User: The target is adenine phosphoribosyltransferase from Ecdysozoa.

Target sequence: MSSDKEDIEFLKGCLKSYPDFPNKGILFQDIFSLLSQPEAFGKLKKLLVSRAKTVAPQIDVVVGLDSRGFLFGPIIALELGIPFLPVRKKGKLPGKVFTESYQLEYGEDILEMQDGVIKEGQKALIVDDLIATGGTMEAACKLVQRAGGSVSCCLVVIELTELRGREKLVAPVEYLMQY

Starting minibinder: SRADEVRAFADALRREFPGVAAAAIERDGELRVLVAILSYRGVDPDLPPPPGDSDDYSGFLRILFPPDVDIAERRDEMINKGEMRETARALRDQ

Co-folded model of the target and the binder:
Amino acid sequence: MSSDKEDIEFLKGCLKSYPDFPNKGILFQDIFSLLSQPEAFGKLKKLLVSRAKTVAPQIDVVVGLDSRGFLFGPIIALELGIPFLPVRKKGKLPGKVFTESYQLEYGEDILEMQDGVIKEGQKALIVDDLIATGGTMEAACKLVQRAGGSVSCCLVVIELTELRGREKLVAPVEYLMQY
Amino acid sequence: SRADEVRAFADALRREFPGVAAAAIERDGELRVLVAILSYRGVDPDLPPPPGDSDDYSGFLRILFPPDVDIAERRDEMINKGEMRETARALRDQ
């Protein structure tokens, strides 16, 4: 088994960058490119599962953020043998829901999680592909808490550290790569 | 200094575009602005609402400043001459 550090460096090398896209002088970083490369995707799965076990050894549920957390959350949940629970934008979930608003600079949006899917005292791992300013992750943390659970960790593939999203969260942020 | 100009560029992007998160990064002697588009309509309010979820595509941008680039001119192009709006539209239409 290659070390986690070697695997992360491999993933960084697989992350496709598109110079001068969409405009001259811009470098676009395509996170989905990791999924299109089976060896990179395999290492990504391995690292996410291993990191989840290391940083939150007693996780009862995996909570994934709409929509990109749905790429990774079910994989982690399946490997751990625990449920996956989605957090979605308003109006996307059936049944009774908890709602939580979060503020955008020019407005606000609403996230939902189904009532009755988290039992009192359960510990959640919240998963997304990337954290920037942390607004949606903060709302997801609040939804878990309102449902009676606690957030052990927020796990992302990429943290954009200069955007300081982790600072508003009640749980630690774990990552595979930082930019 | 150039580093101060790049930090001001990142600050100006955040001030001008509610849908943008931006930060200046200095790494290995290179200056960049990291950009995450949080809302395409927060960059260009004239864009139609996206169908369903707003982000089916995962990525982020870096704006590069090689030594021969005039940072103030680049800032003017991005903010005042519409390149940031064009960028958001291009990425959304991707």

All structures and binding outcomes here are computed predictions rather than measurements.

The first trial is R62->Q. In the binder's third strand, R62 pairs backbones with target L27, rests against it and hydrogen-bonds to target Q29. What happens?

Expert: Predicted affinity is much higher. Glutamine keeps the L27 contacts without the Q29 bond, while binder R27 and S39 settle against target Y179 and Y106, respectively. A shorter, neutral side chain may let the binder seat better. This variant becomes the parent sequence, the baseline for further substitutions.

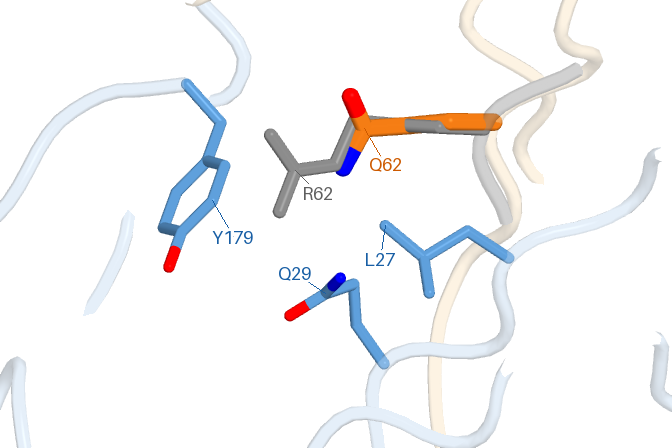
R62->Q near target L27, Q29 and Y179, with the old side chain gray, the new one orange and target residues blue. The close-ups each come from a single predicted structure, whose polar contacts are dashed; only those that persist from model to model count as bonds in the text.

User: What about L38->Y + F60->Q? Loop residue L38 grazes target A132 and T133. F60, in the third strand, pairs backbones with target Q29 and nestles against Q29, I158, L160 and Y179.

Expert: The pair gives far lower predicted affinity. Y38 meets target T133 and L163, but Q60 keeps only the backbone bond, and the binder's first strand loses contacts with target E162 and L163. Lost hydrophobic packing is a plausible cause, though this trial cannot separate the substitutions.

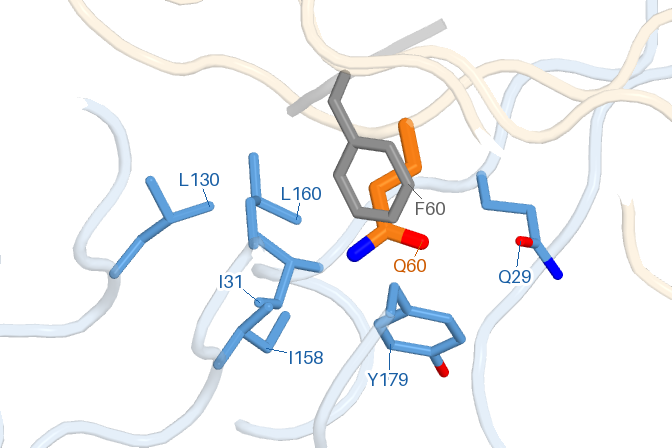
F60->Q among target Q29, I158, L160 and Y179.

User: And Q62->K, where the glutamine lies against target L27 and bonds to its backbone?

Expert: Predicted affinity is lower. Lysine preserves those contacts, but binder R27 leaves target Y179 and binder E83 leaves target N23. Since arginine also trails glutamine, a long, positive side chain seems less suitable here.

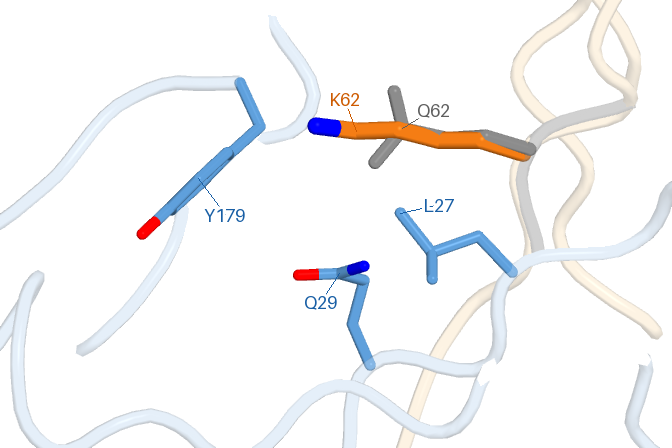
Q62->K beside target L27, Q29 and Y179.

User: In the parent sequence, loop residue Y57 hydrogen-bonds through its backbone to target R68. How does Y57->W fare?

Expert: Predicted affinity is about the same, so tyrosine stays. Tryptophan trades that bond for contact with target F28. Binder D53 gains a salt bridge to target K92, and binder S58 engages target R68 and D129. The gains and the loss may offset each other.

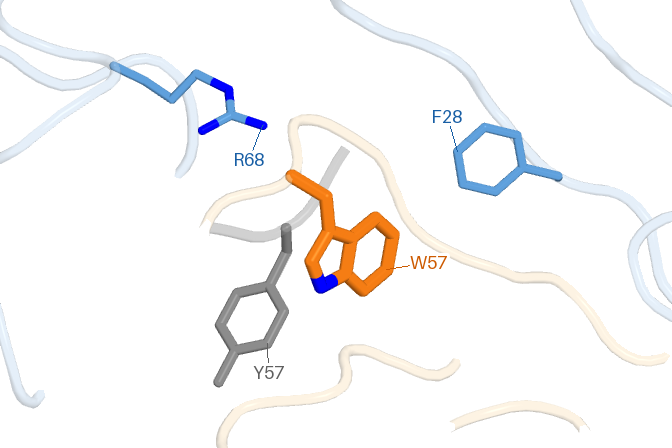
Y57->W with target F28 and R68.

User: What does Y57->P do, starting from that same backbone bond to target R68?

Expert: It raises predicted affinity, and P57 enters the parent sequence. The bond persists and nothing new appears, so contacts do not explain the gain. Proline restricts the backbone and may hold the loop in a useful shape.

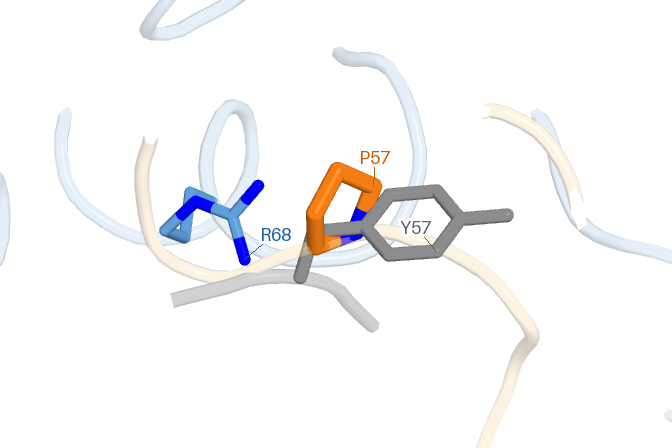
Y57->P next to target R68.

User: Next is F60->S. Besides pairing with target Q29, F60 now touches target L130, I158, L160 and Y179.

Expert: Predicted affinity falls sharply. Serine only brushes target F28 and Q29, the backbone bond disappears, and binder A23 and I25 lose target E162. A small polar group probably cannot cover the hydrophobic patch that holds the ring.

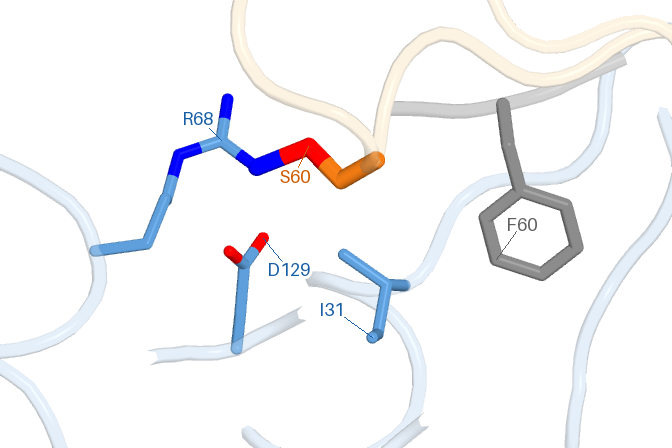
F60->S, with the old binder overlaid on the new pose, near target I31, R68 and D129.

User: How about D53->F + E86->K? Loop residue D53 has marginal contact with target K92, as does E86, in the third helix, with target N23.

Expert: Together they lower predicted affinity. F53 reaches target S67, while K86 remains peripheral. Removing a negative charge near a target lysine may hurt, but neither substitution is tested alone.

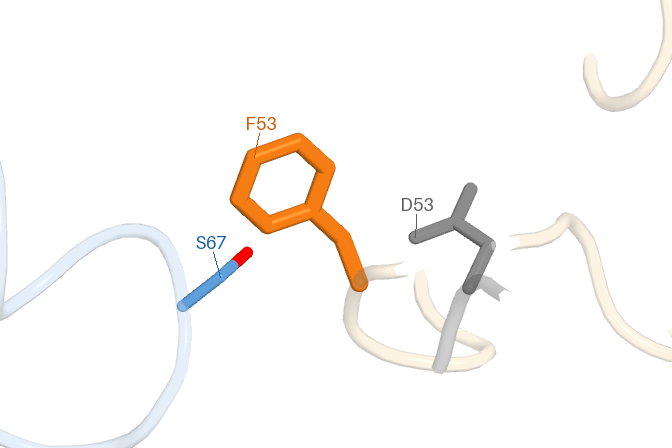
D53->F beside target S67.

User: A36, in the binder's second strand, skims target A132, L160 and L163. What comes of A36->L?

Expert: Lower predicted affinity. Leucine makes little contact itself. Despite some gains elsewhere, binder F60 loses target L130 and I158, and binder L34 loses target L163. Its branched shape may disturb the neighboring packing.

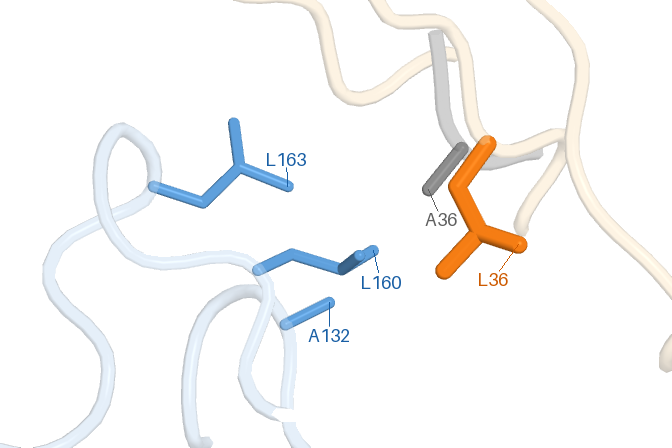
A36->L near target A132, L160 and L163.

User: What if F60->Q comes alone, replacing the ring that contacts target Q29, L130, I158, L160 and Y179?

Expert: Predicted affinity is much lower. The backbone bond to Q29 survives, but the ring's contacts vanish and the binder's first strand again loses target E162 and L163. Strand pairing apparently cannot make up for a polar side chain facing this nonpolar surface.

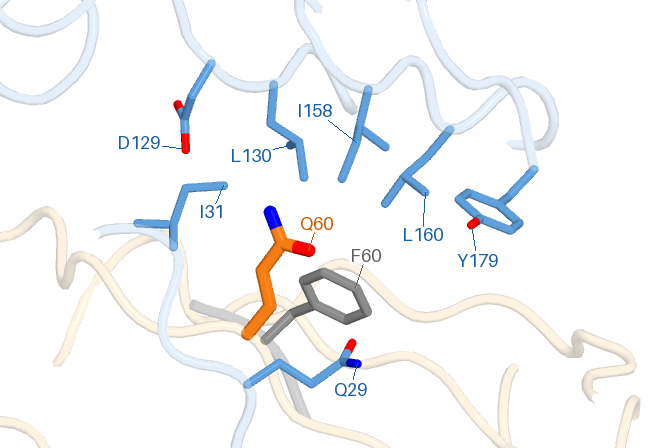
F60->Q among target Q29, L130, I158, L160 and Y179.

User: And F60->L, at that same target patch?

Expert: Predicted affinity drops, though less than with serine or glutamine. Leucine keeps the backbone bond and touches target I31, L130, L160 and Y179, but misses I158. Hydrophobicity seems to do part of the job, with the larger, flat ring fitting better.

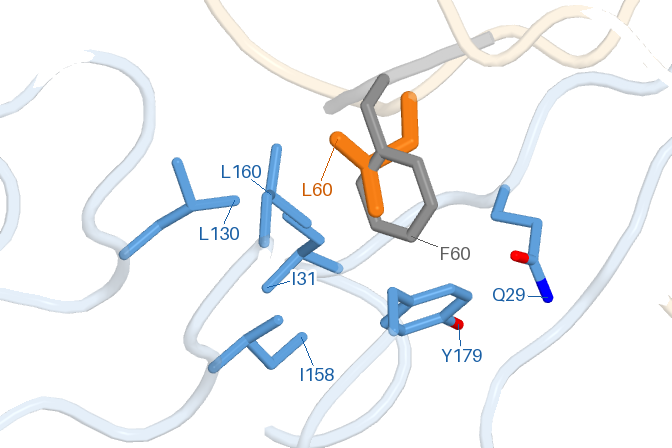
F60->L with target I31, L130, I158, L160 and Y179.

User: Binder loop residue D55 sits at the fringe of target K89. Does D55->N matter?

Expert: Predicted affinity hardly moves, and aspartate stays. Asparagine is just as loosely associated with K89, suggesting that the charge contributes little in this parent sequence.

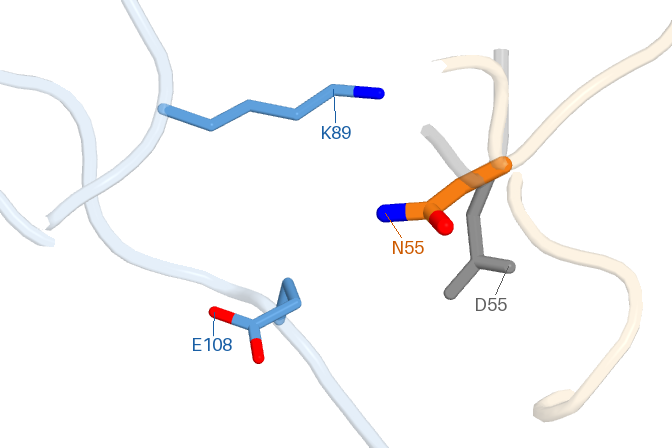
D55->N near target K89 and E108.

User: Consider A24->P + D56->R. A24, in the first strand, scarcely reaches target E162, and loop residue D56 lightly contacts target D66, S67 and R68.

Expert: Predicted affinity is higher, and both join the parent sequence. R56 forms a salt bridge with target D128, despite the nearby positive R68. Binder D55 now bridges to target K89, though it also nears the negative D109. P24 remains marginal. The new charge pairs are a likely explanation, but a contribution from proline cannot be excluded.

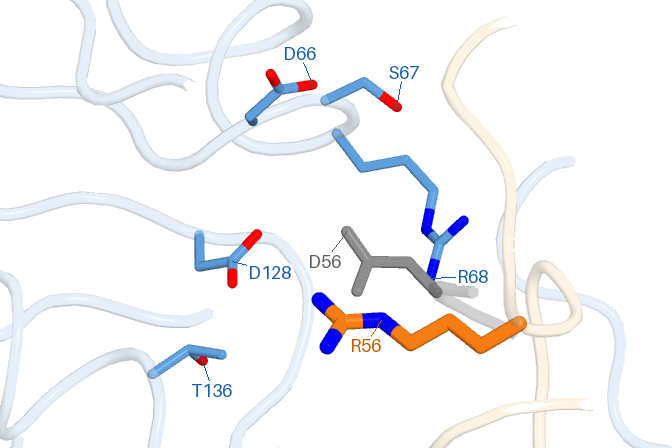
D56->R among target D66, S67, R68 and D128.

User: What about D53->H + S58->W? D53 now forms salt bridges with target R88 and K92, bonds through its backbone to K89 and lies near D66. Loop residue S58 hydrogen-bonds to target D30, pairs backbones with I31 and touches F32 and R68.

Expert: There is little change in predicted affinity, so neither is kept. H53 has no stable target partner. W58 loses the D30 bond, retains the other contacts and adds target L71. Extra hydrophobic contact may compensate for the lost polar interactions.

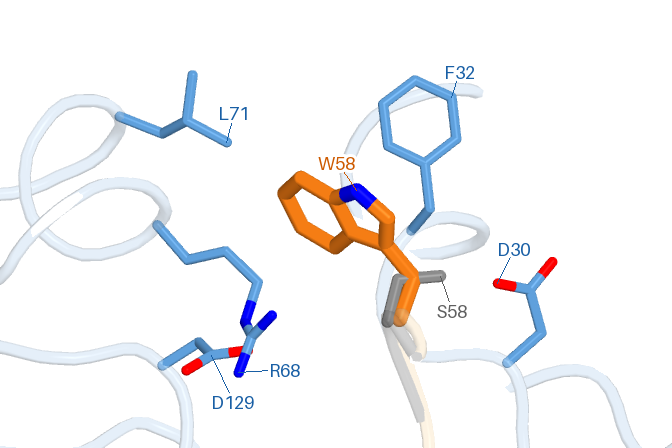
S58->W with target D30, F32, R68 and L71.

User: Then P24->D + P57->V? P24 grazes target E162, and the backbone of P57 bonds to target R68.

Expert: Predicted affinity is far lower. The binder cannot be placed reliably, so its contacts are unknown. Aspartate might repel E162, or valine might loosen the loop, but both ideas are speculative.

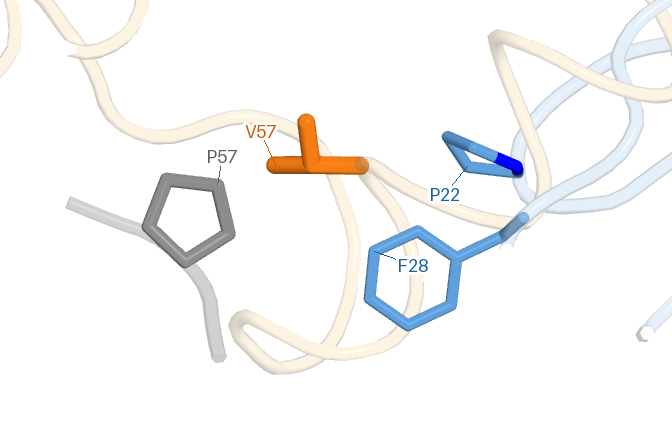
P57->V, with the variant overlaid on the earlier design's pose, near target P22 and F28.

User: How does A36->Y + E83->L compare? A36 skims target A132, L160 and L163, while E83, in the third helix, leans on target N23.

Expert: Predicted affinity stays roughly level, and the parent sequence stands. Y36 hydrogen-bonds to target R68 and contacts L130, A132 and L160, while L83 still meets target N23. Binder S39 loses its hydrogen bond to target Y106, and binder D55 its bridge to target K89, perhaps cancelling the gains. Bulk alone therefore seems unlikely to explain the A36->L result.

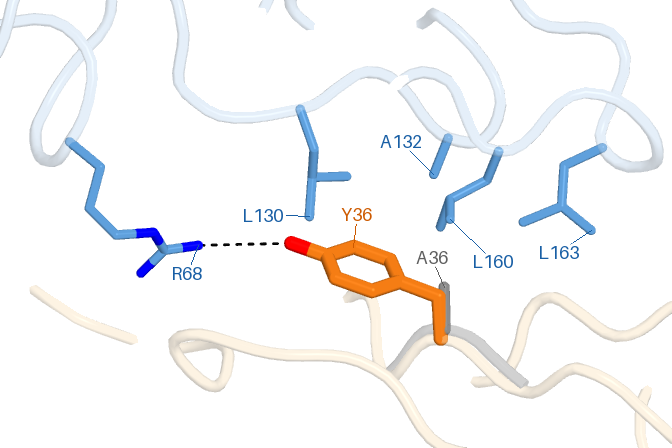
A36->Y among target R68, L130, A132 and L160.

User: And S58->I, where serine contacts target D30, I31, F32 and R68?

Expert: Predicted affinity is essentially unchanged, so serine remains. Isoleucine gives up the D30 hydrogen bond, keeps the backbone pairing and lies against I31, F32 and R68. This looks like an even exchange of polar for nonpolar contact.

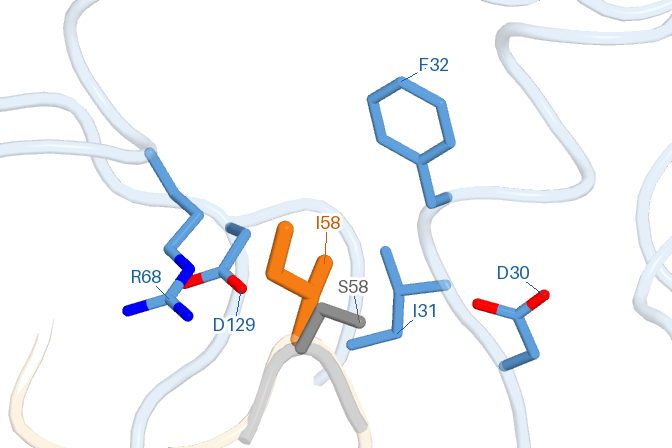
S58->I beside target D30, I31, F32 and R68.

User: Which design is best overall?

Expert: The one carrying A24->P + D56->R + Y57->P + R62->Q. Its predicted affinity is much higher than the starting design's, and its interface is modelled with confidence.

Final sequence: SRADEVRAFADALRREFPGVAAAPIERDGELRVLVAILSYRGVDPDLPPPPGDSDRPSGFLQILFPPDVDIAERRDEMINKGEMRETARALRDQ

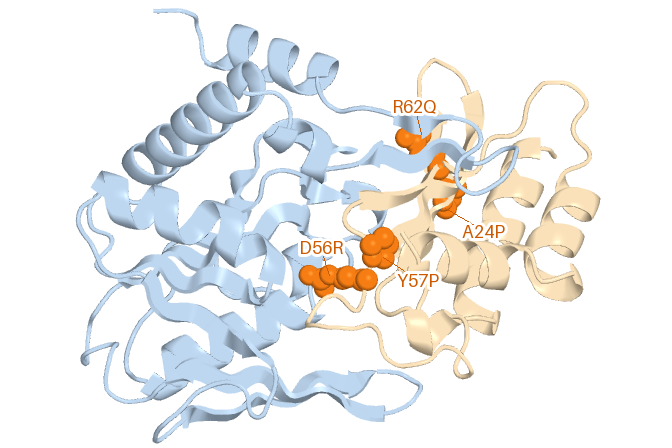
The final complex, with the target pale blue, the binder pale orange and side chains that differ from the start as orange spheres.

User: What does this target want from a binder?

Expert: The predictions favor backbone pairing of binder F60, Q62 and L64 with target Q29, L27 and G25. The clearest side-chain preference is phenylalanine at 60, covering target L130, I158, L160 and Y179, along with neutral glutamine at 62. In the preceding loop they favor proline at 57 and, tested only together with P24, arginine at 56 facing target D128. The binder's third helix also covers target F21, P22 and F28 through T87, A90, L91 and Q94, which these trials leave unvaried.

Binder position 58 tolerates a hydrophobic side chain, but added contact does not by itself raise predicted affinity. The predictions argue against polar or smaller residues at 60, positive residues at 62, leucine at 36, and the combinations D53->F + E86->K and P24->D + P57->V.